# Nanobody variants against the lineage-specific thermal regulator protein

The surface that the nanobody covered on the lineage-specific thermal regulator protein consisted of a helical face, an adjoining charged loop and the proline-rich N-terminus. All structures, and all gains, losses and ties in binding, were computational estimates rather than measurements.

Target sequence: MPPSGDAPRVDVLPGTLEIIVLRVLATMGAQHAYGVAARIEQAADDAIRLNQGTLYPALVRLEQKGWIKGTWQTTENNREAKYYAITKAGTRGLAEQSEWWQRSAALVNRLLTDDAQ

Starting nanobody: QVQLVESGGGLVQAGGTLKLSCAASGSISSFGYMAWYRQAPGKQRELVASILAEGDTKYADSVKGRFTISKDNAENTLYLRMNSLKPEDTAVYYCKATEYGDDGAYDYWGQGTQVTVSS

Numbering runs sequentially along each chain, not by an antibody scheme. Residues belong to the nanobody unless marked as the target's. Each variant was built on the current lead, initially the starting nanobody, and compared with it.

Variant 1. T to I at position 98, Y to K at 100 and A to D at 105, all in CDR3, yielded a much looser predicted binder. Y100 had packed against target Y34, A37, A38 and E41, A105 had rested on target R49, and T98 had only grazed it. No reliable pose emerged to show which change mattered.

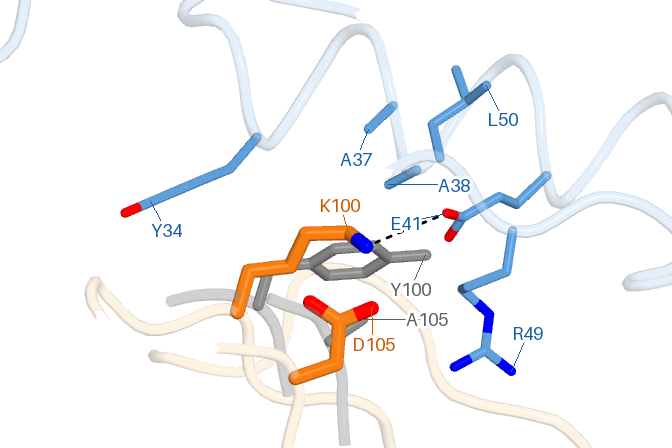
Y to K at 100 and A to D at 105 near target Y34, E41 and R49, with old side chains gray, new ones orange and target residues blue. Here and below, any dashes link polar atoms that lie close in one sampled model; the text goes by what most predictions agree on, which may be fewer bonds.

Variant 2. S to N at position 50, in CDR2, was classified as strongly affinity-reducing in the prediction. S50 had hydrogen-bonded to target Q42, and the variant had no dependable pose. The longer amide may not have fitted where a small hydroxyl did.

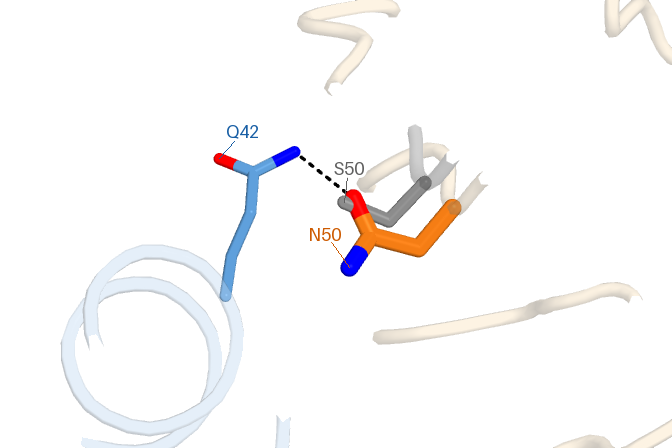
S to N at 50 beside target Q42.

Variant 3. With D to F at position 102, in CDR3, the nanobody was expected to bind about as well as the current lead. Hydrogen bonds to target Y34 gave way to packing on target Q52 and G53 and a backbone bond to G53. Gains and losses apparently balanced, and D102 was kept.

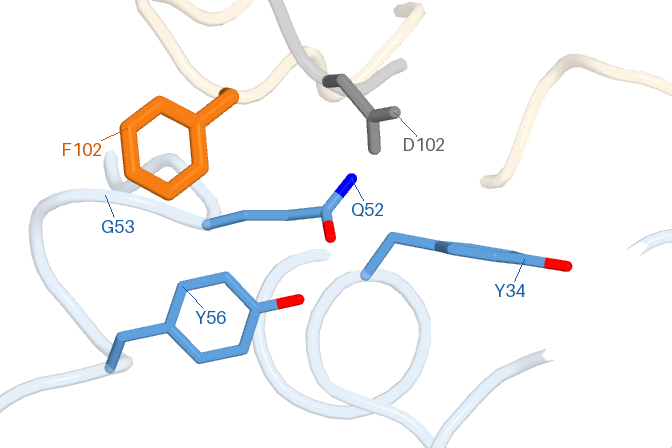
D to F at 102 with target Y34, Q52 and G53.

Variant 4. For Y to G at position 33, L to Q at 52 and K to S at 96, modelled binding was far weaker. Y33 in CDR1 had packed on target Q42 and D46, L52 in CDR2 on target A38, R39 and Q42, and K96 in CDR3 had paired with target D46. Losing both nonpolar surface and a salt bridge plausibly explained why the complex could not be placed.

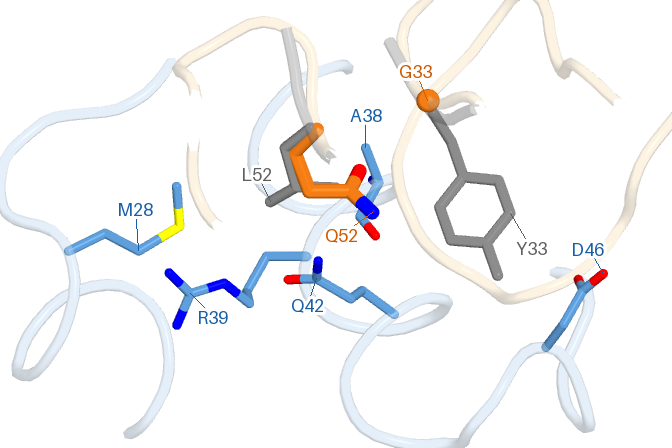
L to Q at 52 and Y to G at 33, overlaid on the lead's pose near target A38, Q42 and D46.

Variant 5. D to Y at position 56, in CDR2, was predicted to favor complex formation. The salt bridge to target R39 was replaced by packing on target M28 and R39, while the backbone bond to target Q42 persisted. L52 and E54 also reached target M28, so covering this nonpolar patch seemed worth more than the exposed charge pair. This became the current lead.

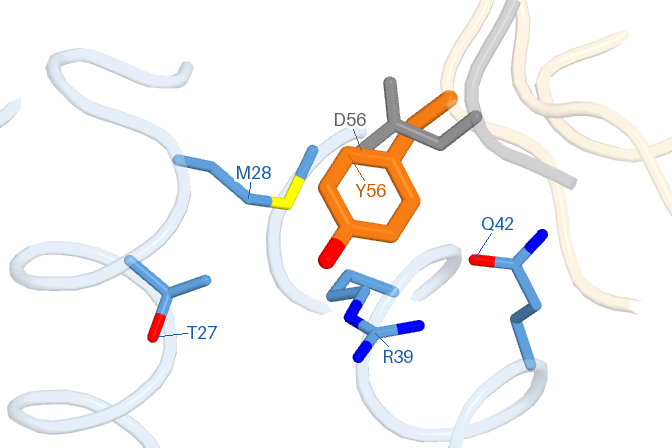
D to Y at 56 with target M28, R39 and Q42.

Variant 6. S to A at position 50, I to V at 51 and Y to R at 56 drew a computed call of much worse. No trustworthy pose resulted. Alanine removed the hydroxyl bonded to target Q42, and arginine could have repelled target R39, though neither effect was isolated. I51 had hardly touched the target.

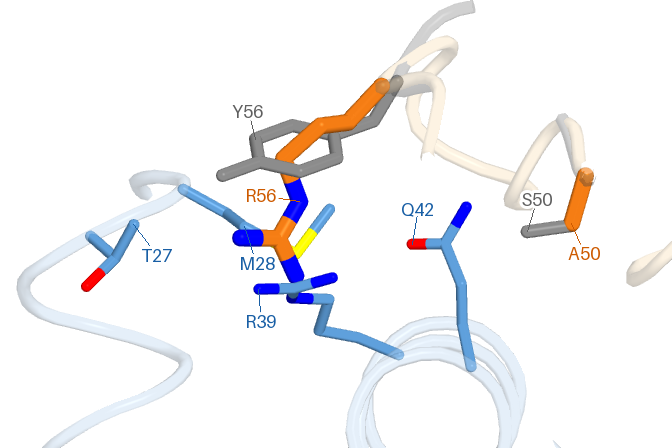
Y to R at 56 and S to A at 50, overlaid on the lead's pose near target R39 and Q42.

Variant 7. Y to K at position 100, applied alone, gave a much looser binder in the model. Lysine still touched target Y34 and formed a salt bridge with target E41, but lost the packing on target A37 and A38 and sat near the like-charged target R49. The new charge pair apparently could not replace the ring.

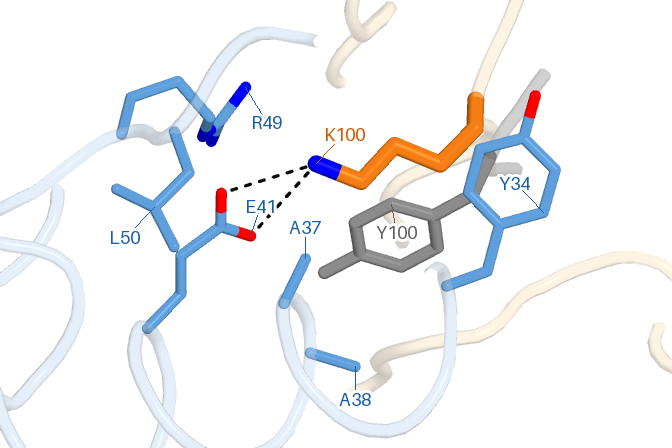
Y to K at 100 among target Y34, A37, A38, E41 and R49.

Variant 8. Y to Q at position 33, L to S at 52 and K to N at 58 were together predicted to be sharply affinity-reducing. All three original residues had packed around target Q42, and K58 in CDR2 had also bonded to the target A43 backbone and paired with target D45. The smaller polar replacements gave no credible pose, perhaps because they left Q42 uncovered.

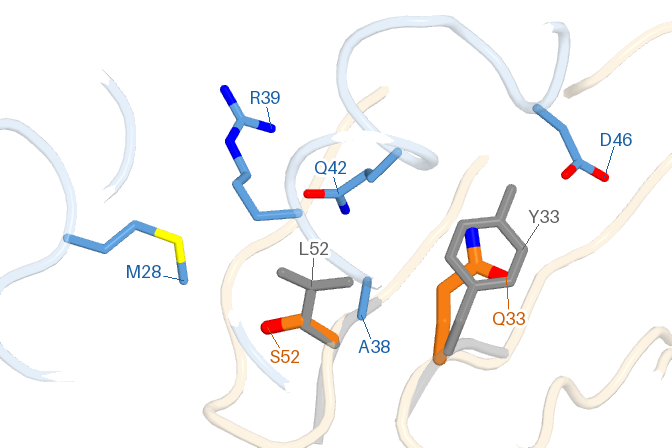
Y to Q at 33 and L to S at 52, overlaid on the lead's pose near target M28 and Q42.

Variant 9. The variant with T to S at position 98, D to E at 102 and D to T at 107 was expected to bind far less tightly. Threonine could not keep the salt bridge from D107 in CDR3 to target R49, and the longer glutamate may have disturbed the bonds to target Y34. The pose was too uncertain to confirm either idea.

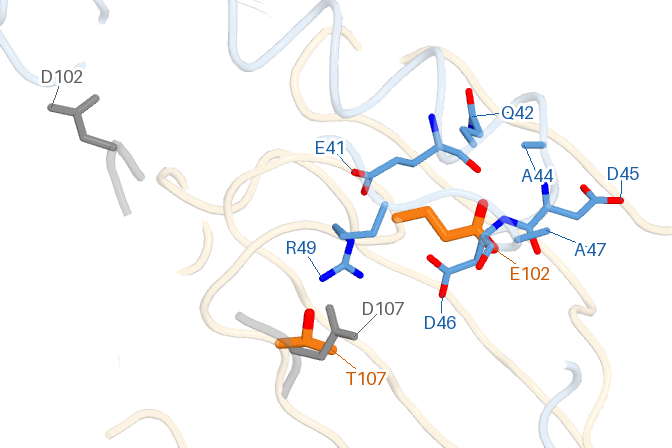
D to E at 102 and D to T at 107, overlaid on the lead's pose near target D46 and R49.

Variant 10. With S to H at position 50, E to D at 54 and Y to F at 56, computed binding was much weaker. The CDR2 contacts at stake were with target Q42, Q31, M28 and R39. No firm pose was found, but crowding by histidine would be consistent with the earlier asparagine result.

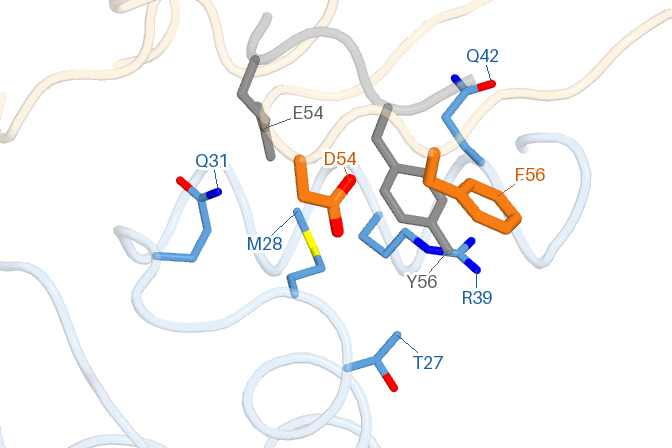
Y to F at 56 and E to D at 54 near target M28, Q31 and R39.

Variant 11. K to L at position 58, K to A at 96 and D to W at 102 were predicted to strongly disfavor complex formation. The lysines had paired with target D45 and D46, and D102 had bonded to target Y34. The complex was left unresolved. Since position 102 had tolerated an aromatic ring, the lost positive charges were the likelier cause.

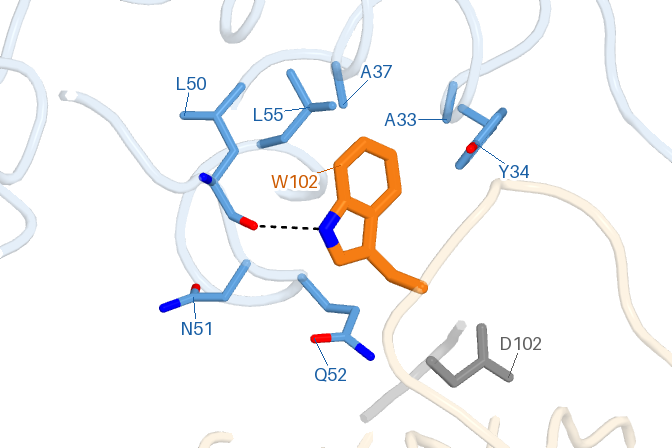
D to W at 102 near target Y34 and Q52.

Variant 12. For D to W at position 107, the computed call was worse. Tryptophan traded the salt bridge with target R49 for a hydrogen bond to target E41, and A105 lost its packing on that arginine. Several other new contacts with target E41 did not compensate, suggesting that target R49 was best met by an acid.

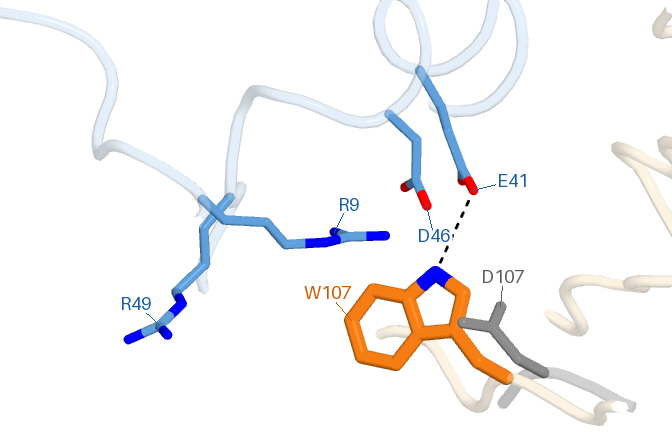
D to W at 107 with target E41 and R49.

Variant 13. S to T at position 50, E to S at 54 and Y to R at 106 yielded a tighter predicted binder. T50 kept the hydrogen bond to target Q42 and added packing against it. S54 gave up the bond to target Q31 and only brushed target M28, while position 106 in CDR3 had no lasting contact before or after. Threonine's extra methyl was a plausible but unisolated cause, and all three changes entered the current lead.

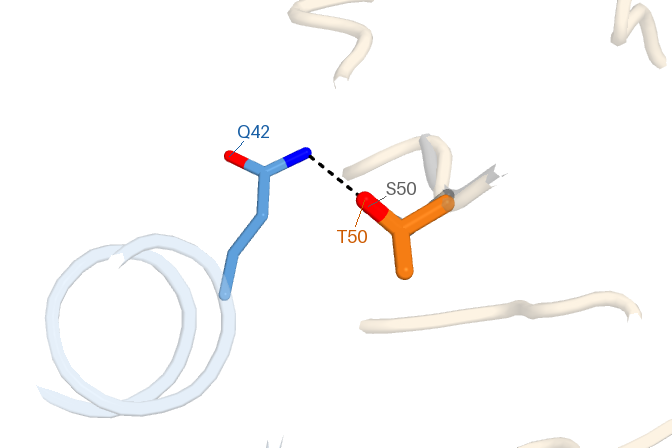
S to T at 50 beside target Q42.

Variant 14. Y to I at position 100 was classed as heavily affinity-reducing in the model. Isoleucine offered neither the flat ring that had covered target Y34, A37 and A38 nor the hydroxyl for target E41, and no reliable pose formed. Hydrophobicity alone appeared insufficient here.

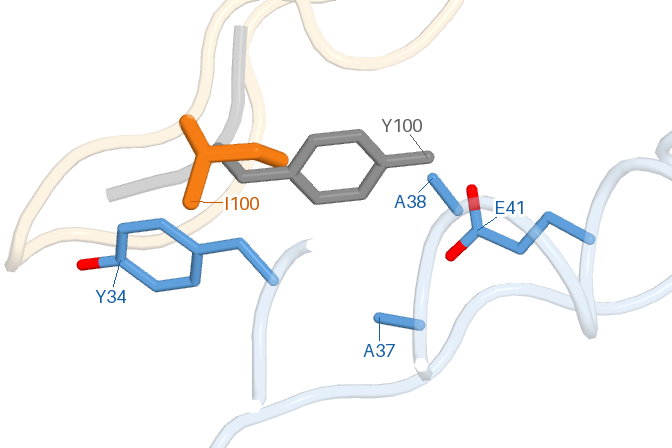
Y to I at 100, overlaid on the lead's pose near target Y34, A37, A38 and E41.

Variant 15. The variant with G to N at position 32, Y to L at 33 and Y to M at 56 was expected to bind more tightly than the current lead. In CDR1, N32 touched the target only lightly, and L33 packed on target E41 and Q42 instead of Q42 and D46. M56 preserved the tyrosine's contacts, L52 regained target M28, and Y100 added a bond to the target A37 backbone. The credit could not be divided, and all three changes were carried forward.

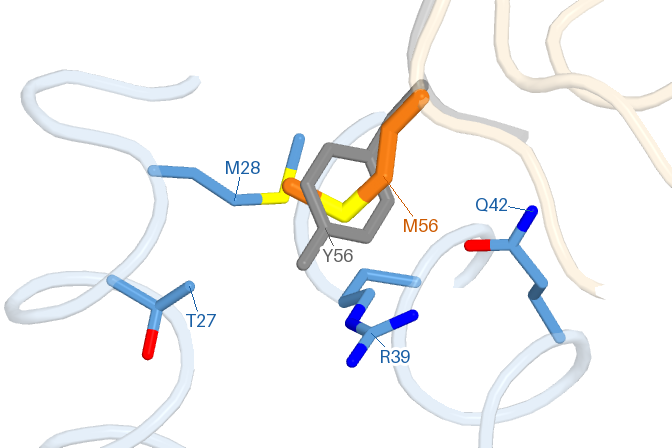
Y to M at 56 with target M28, R39 and Q42.

Variant 16. For N to G at position 32, K to V at 58 and D to Y at 103, predicted binding was far weaker. No dependable pose was obtained. N32 and D103 in CDR3 had been marginal contacts, so suspicion fell on K58 and its links to target Q42, A43 and D45.

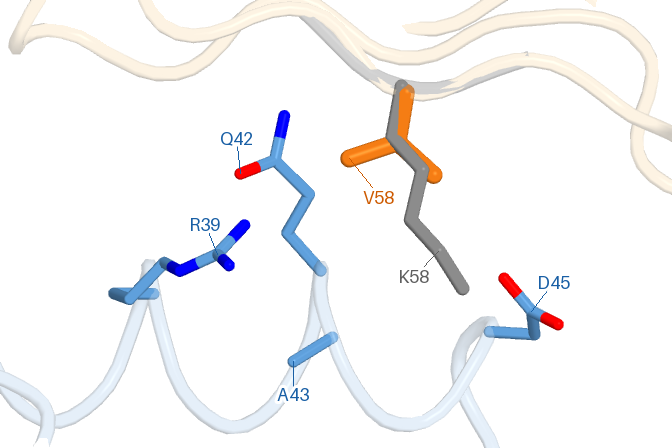
K to V at 58, overlaid on the lead's pose near target Q42, A43 and D45.

Variant 17. L to R at position 33, L to W at 52 and K to R at 96 were computed to strongly disfavor the complex. Both leucines had packed against target Q42, and K96 had paired with target D46 close to target R9 and R49. The larger side chains may have crowded these sites, but no clear pose was available to show it.

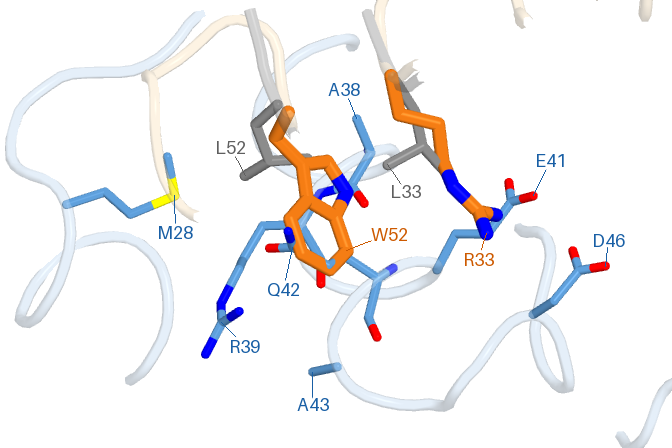
L to W at 52 and L to R at 33, overlaid on the lead's pose near target M28, E41 and Q42.

Variant 15 was the best design overall, with a confidently modelled interface and far better predicted binding than the start. It differed from the starting nanobody by N32, L33, T50, S54, M56 and R106.

Final sequence: QVQLVESGGGLVQAGGTLKLSCAASGSISSFNLMAWYRQAPGKQRELVATILASGMTKYADSVKGRFTISKDNAENTLYLRMNSLKPEDTAVYYCKATEYGDDGARDYWGQGTQVTVSS

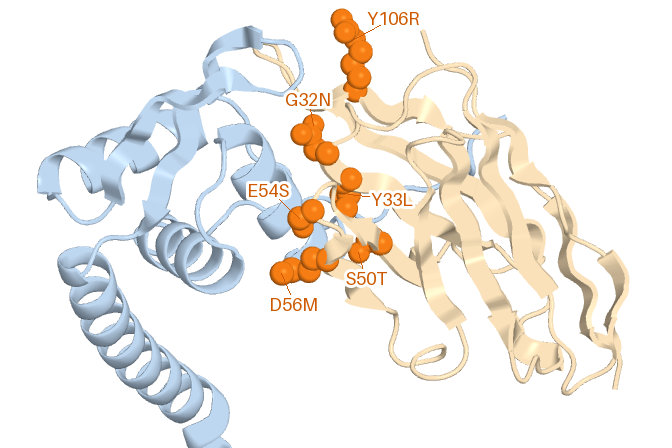
The final complex, with the target pale blue, the nanobody pale orange and side chains that differ from the start as orange spheres.

The predictions favored surrounding target Q42 with a small hydroxyl residue at 50 and moderately sized nonpolar side chains at 33 and 52. They favored methionine or tyrosine at 56 over target M28 and R39, and tyrosine at 100 against target Y34, A37, A38 and E41. The charged loop appeared to want lysines at 58 and 96 for target D45 and D46, and aspartate at 107 for target R49. Framework residues Y37 and L47 also met that loop, while R45, Y94 and W109 held the target's N-terminus. Position 102 accepted either aspartate or phenylalanine.

The single changes to avoid, by these predictions, were asparagine at 50, lysine or isoleucine at 100, and tryptophan at 107. Replacing L52 or either lysine also fared badly, although that evidence came only from combined changes.